Changing a nanobody against pyridoxamine 5'-phosphate oxidase

The target is pyridoxamine 5'-phosphate oxidase from Streptomyces: MSPDHPQLTAAARGFLALPRTATLTTLRPDGTPHVAPVRFTFDASTGLARVATRAGARKARNVSAGGPAARVALCQADGFRWITLEGRASVEGDPVRLKEAVRRYTARYGAAPPAPPDLAVIEIAVDRVLSLNV

The starting nanobody, numbered sequentially along its chain: QWQLVESGGGLVQAGGSLRLSCTASGFTLSNYDMGWYRQTAGNEREWVAFITRGGSTSYADSVKGRFTISRDNAKNTVYLQMNSLKPEDTAVYYCAAVDRRGYISSWGQGTPVTVSS

Every structure and binding outcome here is a computed prediction, and nothing has been measured.

Q: Does making G54D and V98H in the starting nanobody leave binding unchanged?

A: No, predicted binding drops sharply. In the parent, the best design so far, G54 in CDR2 has no steady partner and V98 in CDR3 rests against target A69. The mutant cannot be placed reliably on the target, so contacts cannot show which change is responsible.

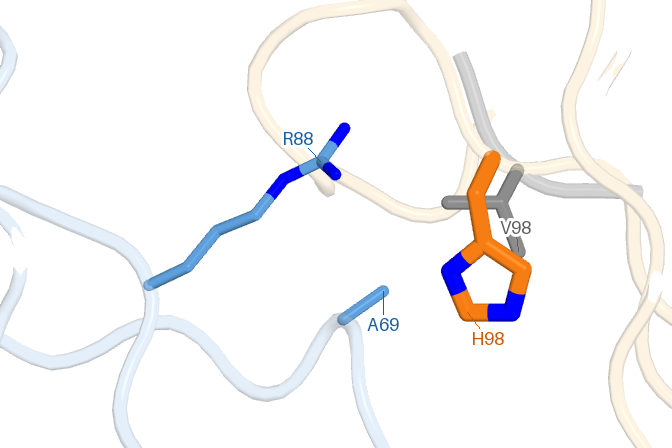
V98H beside target A69 and R88, with the old side chain gray, the new one orange and target residues blue. Here and below, any dashes link polar atoms that lie close in one sampled model; the discussion ignores those that don't recur across predictions.

Q: Are F50M and G102Q likely to hurt the interaction?

A: Yes, the predicted loss is large. The parent's F50 in CDR2 lies against target P68, while G102 in CDR3 grazes target A69, R71 and R88. No dependable binding mode emerges. Losing the aromatic ring or crowding the glycine's space could each be the cause.

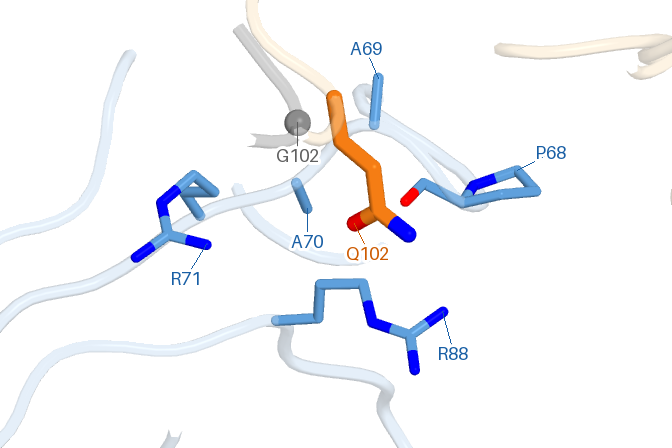
G102Q with target P68, A69, A70, R71 and R88.

Q: Do D99E and Y103D improve or worsen binding?

A: They are predicted to worsen it greatly. In the parent's CDR3, D99 brushes target R88 and Y103 leans on target R71. The mutant's placement is uncertain. Aspartate might seem a natural partner for arginine, but it lacks tyrosine's broad packing face, which may matter more here.

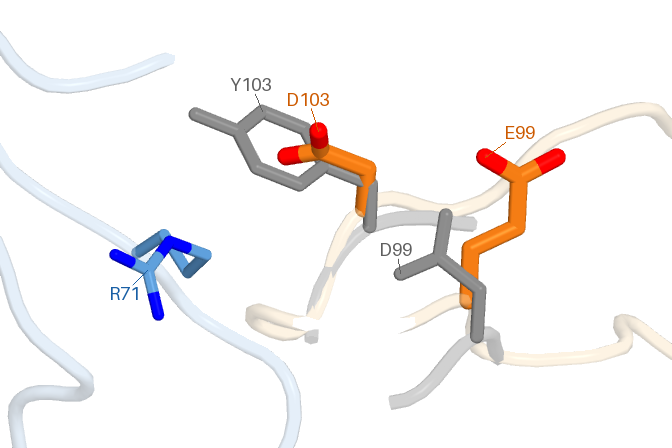
Y103D and D99E with target R71.

Q: Does a mutant with V98H, D99S and I104K bind better or worse than the parent?

A: Better, by prediction, and it becomes the new parent. H98 keeps valine's contact with target A69, and S99 makes a backbone hydrogen bond to target R88, which aspartate only brushed. K104 gives up isoleucine's contact with target A69.

Elsewhere, binder F50 gains contact with that alanine, binder R45 hydrogen-bonds to the backbone of target P29, and binder R101 loses its backbone bond to target R71. The CDR3 changes may let the nanobody settle differently.

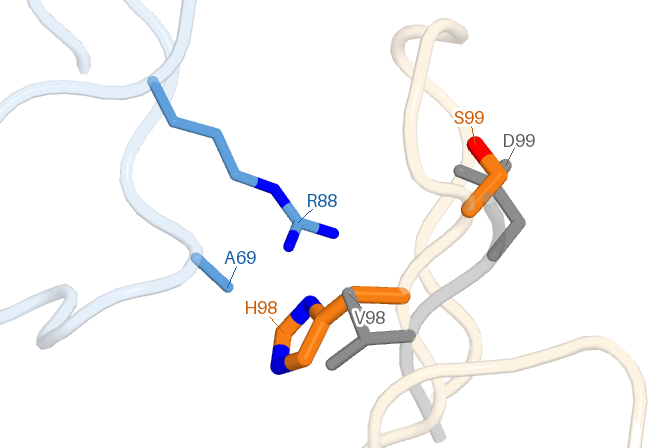
V98H and D99S with target A69 and R88.

Q: Do F50M and R101Y leave binding unchanged?

A: No, computed binding falls a long way. The parent's F50 covers target P68 and A69, and its R101 in CDR3 sits against target D127. Tyrosine removes a positive charge beside that acid, but without a reliable model of the complex, this explanation is only a guess.

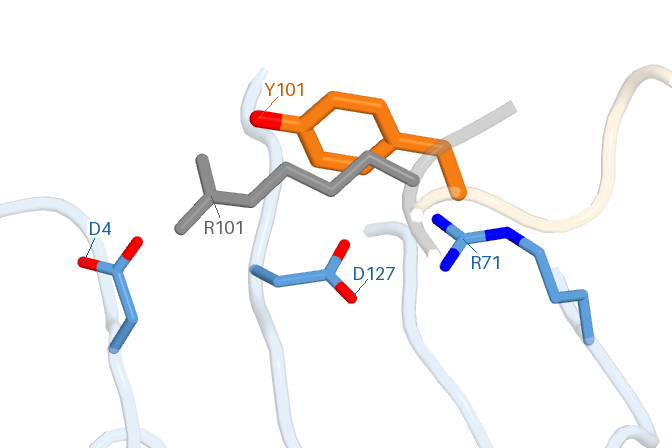
R101Y with target D4, R71 and D127.

Q: Is reverting two positions, with H98V and K104I, likely to hurt?

A: Yes, it is expected to hurt badly. V98 touches target A69 as histidine did, I104 regains that contact, and binder R101 recovers its bond to target R71. However, binder R45 lets go of target P29, and binder F50 of target A69. Since S99 remains, the earlier gain appears to need H98, K104 or both.

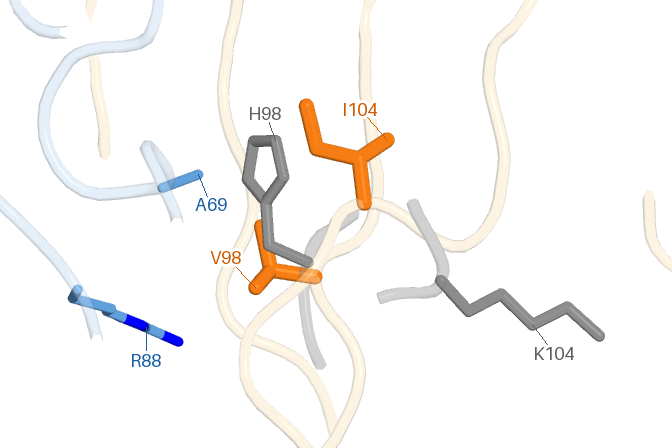
H98V and K104I with target A69 and R88.

Q: Do Y32S, H98Y and Y103R improve or worsen binding?

A: They worsen it in the prediction. Position 32 in CDR1 has no steady partner either way, and Y98 still meets target A69. The parent's Y103 packs against and hydrogen-bonds to target E86, whereas R103 holds nothing. Binder R45 also loses its bond to target P29, and binder R53 comes near target R88, where the positive charges may repel.

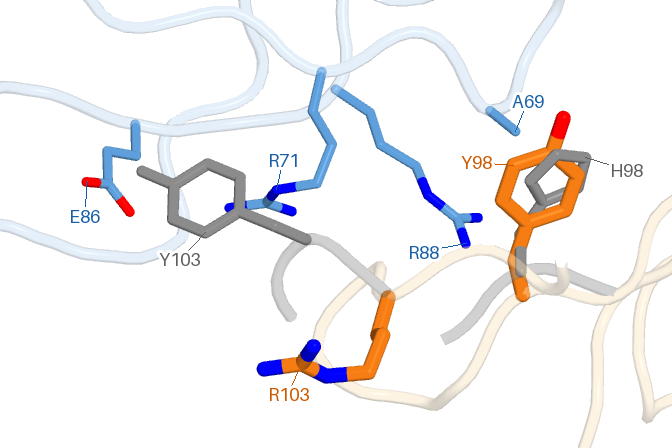
H98Y and Y103R with target A69, R71, E86 and R88.

Q: Would a mutant with H98V, S99D and R101Y bind better or worse than the parent?

A: Much worse, as modelled. These changes alter three CDR3 contacts at once: H98 with target A69, S99 with target R88, and R101 with target D127. The mutant has no trustworthy placement, so what becomes of each is unknown.

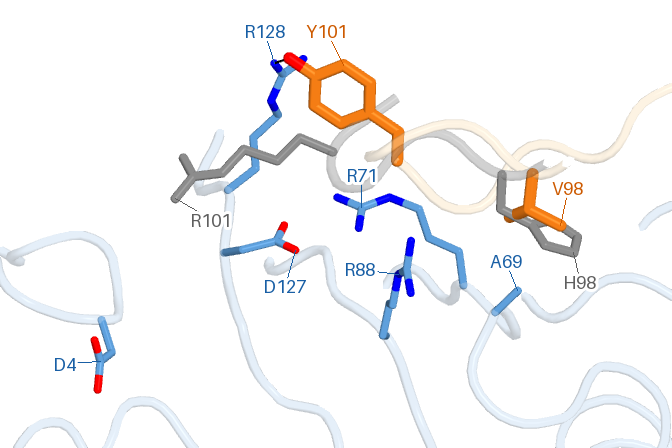
R101Y and H98V with target residues including A69, R71, R88 and D127.

Q: Does binding stay the same with F50M and S58V in CDR2?

A: No, predicted binding is far weaker. M50 still lies on target P68 and A69, and V58 skims target P68 just as serine does. Binder R101 and Y103 even gain hydrogen bonds to target R71. The contacts don't explain the loss, though flexible methionine may fit proline less well than a flat ring does.

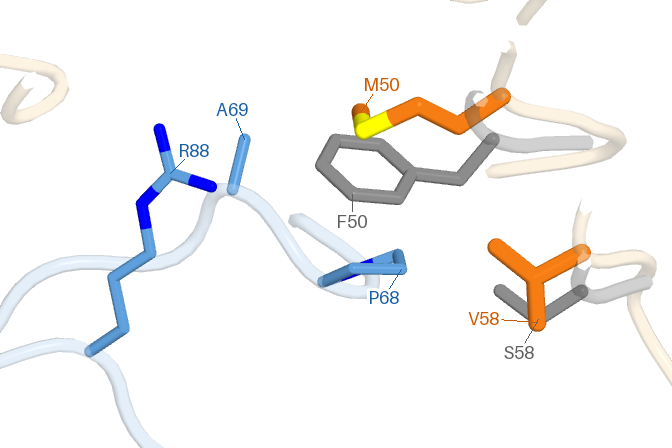
F50M and S58V with target P68, A69 and R88.

Q: Are G54D and S58K likely to hurt the interaction?

A: No, they are predicted to help, and both pass into the new parent. D54, like glycine, has no steady target contact. K58 packs against target P68, which serine hardly reaches, so lysine's long carbon chain is a plausible source of the gain. The improvement comes despite binder Y37 losing its packing on target G66, binder R45 losing its bond to target P29, and binder R101 nearing the likewise positive target R128.

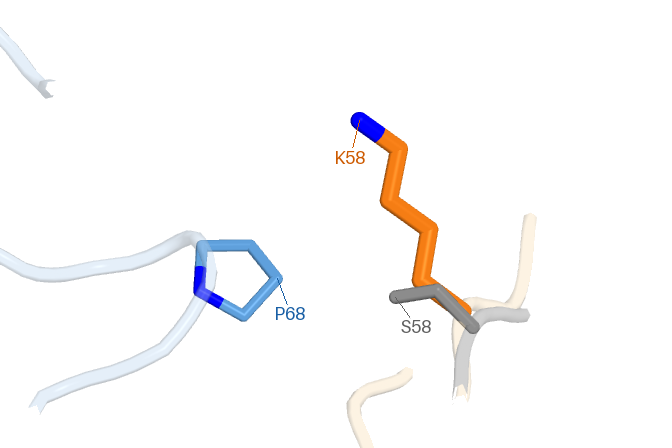
S58K with target P68.

Q: Do F50L and R100V improve or worsen binding?

A: They worsen predicted binding severely, leaving no convincing bound arrangement. The parent's F50 covers target P68 and A69, while its R100 in CDR3 makes a backbone hydrogen bond to target R71 and sits near target R88. Any relief from separating two positive charges seems to be outweighed.

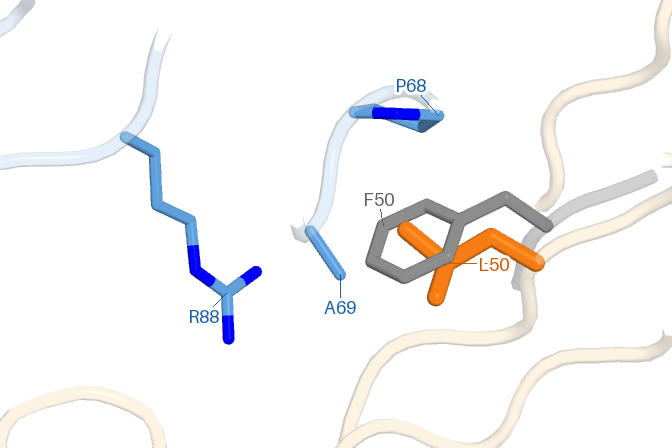
F50L with target P68, A69 and R88.

Q: Does a mutant with N31T and G102T bind better or worse than the parent?

A: Better, according to the prediction, so it takes over as parent. Position 31 in CDR1 has no steady contact before or after, and T102 drops glycine's faint touch on target R71. The effect is probably indirect, perhaps through threonine restricting the shape of CDR3. Binder Y103 now lies against target R71 and R128, and binder Y37 packs against target G66 again. Binder R101 moves away from target R128, although binder S99 loses its bond to target R88.

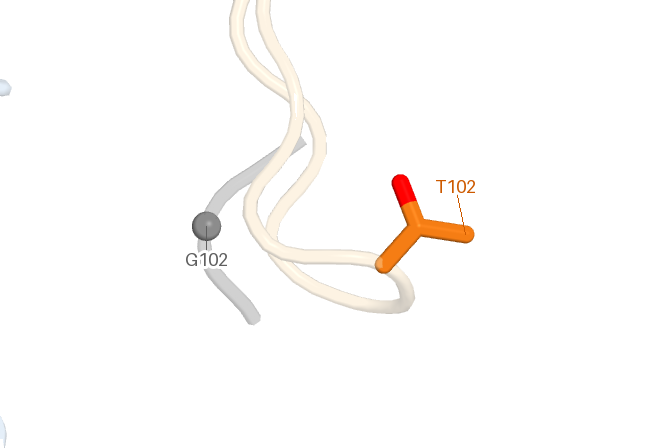
G102T, with the old binder laid onto the new pose.

Q: Do D33E and Y103I leave binding unchanged?

A: No, modelled binding goes down steeply. E33 in CDR1 keeps aspartate's salt bridge to target R88, but I103 loses tyrosine's packing against target R71 and R128. Binder R100 regains a backbone bond to target R71 and clears target R88, without making up the difference. The missing ring is the likelier cause, since aromatic faces pack well against arginine.

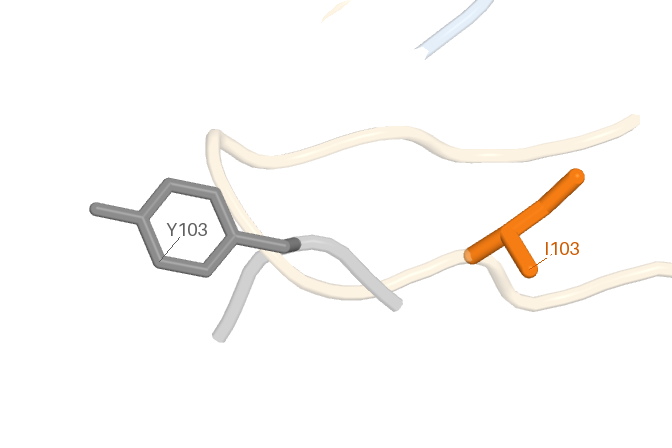
Y103I, with the old binder overlaid on the new pose.

Q: Are F50L and R100L likely to hurt the interaction?

A: Yes, the expected damage is large. L50 keeps phenylalanine's contact with target P68 but misses target A69. L100 removes the positive charge near target R88 and only grazes that residue. Reduced coverage at position 50 may explain the drop, though R100 could matter too.

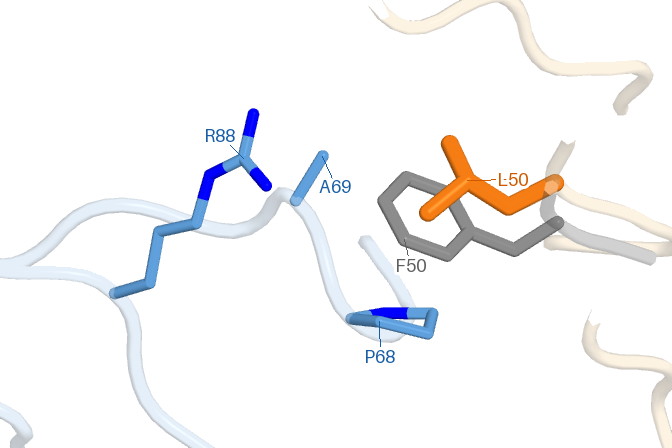
F50L beside target P68, A69 and R88.

Q: Do L29I and T52E improve or worsen binding?

A: Neither; the prediction is about the same, and the parent stays. Position 29 in CDR1 and position 52 in CDR2 make no lasting target contact before or after, which probably explains why even an added charge is tolerated.

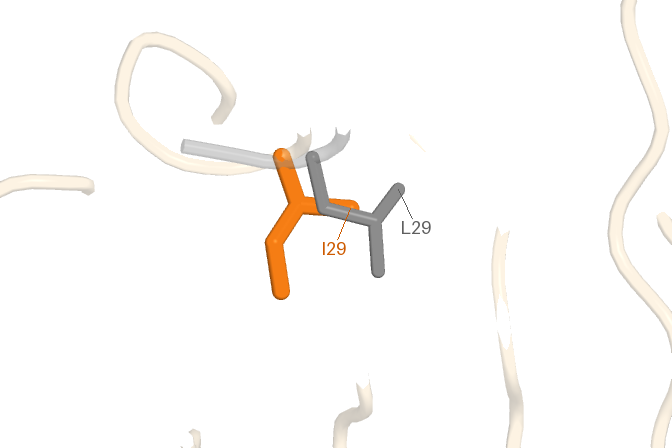
A close-up of L29I.

Q: Would a mutant with D33E, F50L and R100S bind better or worse than the parent?

A: Far worse, by prediction. E33 preserves the salt bridge to target R88, and L50 again holds target P68 while losing A69. S100 removes the charge near target R88 but finds no partner. A small polar residue at 100 thus fails to rescue a leucine mutant, just as the hydrophobic ones do.

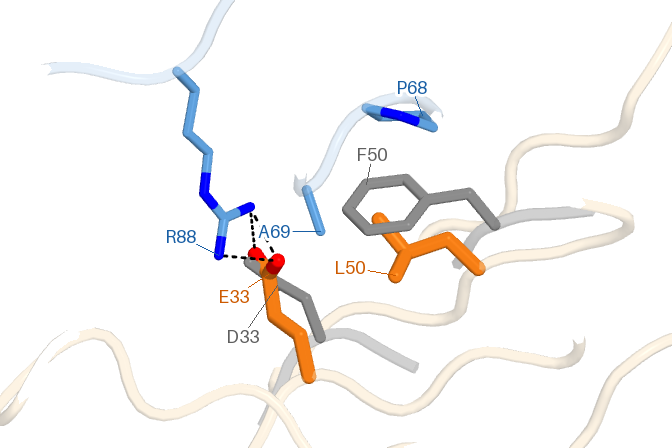
F50L and D33E with target P68, A69 and R88.

Q: Is binding unchanged by L29V, S99D and K104S?

A: No, computed binding goes down. None of these positions touches the target steadily in the parent or the mutant, so contacts offer no explanation. The changes at 99 and 104 make CDR3 more negative, which suggests that simply opposing this arginine-rich site's charge is not enough.

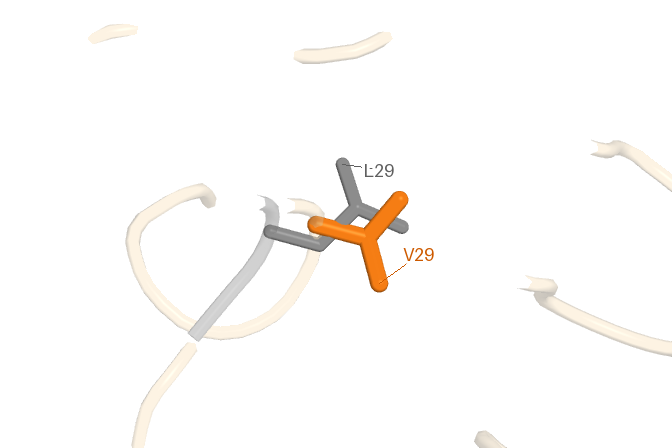
A close-up of L29V.

Q: Are F50M and R100Y likely to hurt the interaction?

A: Yes, they are predicted to hurt it greatly. M50 stays on target P68 but loses target A69, and Y100 removes the charge near target R88 without making a steady contact. This again fits a preference for phenylalanine at 50.

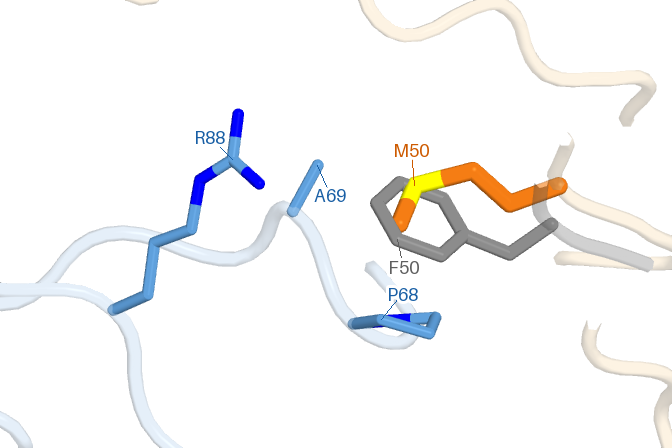
F50M with target P68, A69 and R88.

The best design overall carries N31T, G54D, S58K, V98H, D99S, G102T and I104K. It is predicted to bind far better than the starting nanobody, with a confidently modelled interface.

Its sequence is: QWQLVESGGGLVQAGGSLRLSCTASGFTLSTYDMGWYRQTAGNEREWVAFITRDGSTKYADSVKGRFTISRDNAKNTVYLQMNSLKPEDTAVYYCAAHSRRTYKSSWGQGTPVTVSS

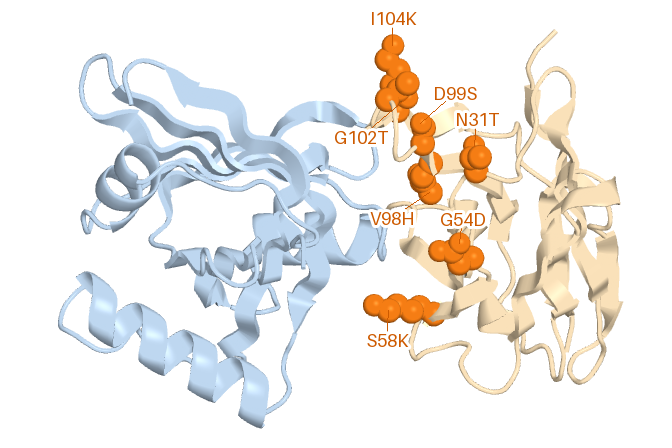
The final complex, with the target pale blue, the binder pale orange and side chains that differ from the start as orange spheres.

The predictions favor a binder that wraps the target's stretch from A65 to A69, where small side chains leave the backbone accessible. In the nanobody's framework, Y37 hydrogen-bonds to the backbone of target G66, and W47 pairs backbones with target A65 while covering target G67 and P68. Two binder acids meet nearby arginines: E44 bridges to target R58 and rests on target P29, while D33 bridges to target R88. The framework positions are never varied, so their importance is inferred from contacts alone.

Over target P68 and A69, the favored set is an aromatic F50, a long K58 and H98, with histidine accompanied by K104. A tyrosine at binder position 103 suits target R71 and R128. The T31 and T102 pair is also favored, despite making no steady contact itself.

The predictions argue against methionine or leucine at 50, and against aspartate, arginine or isoleucine at 103. Every such mutant fares worse, though each carries other changes too. D33E, R101Y and replacements of R100 also appear only in losing combinations, so their individual costs are unknown. Above all, the predictions favor keeping aromatic packing against the target's proline and arginines over trading it for an apparently better match of charges.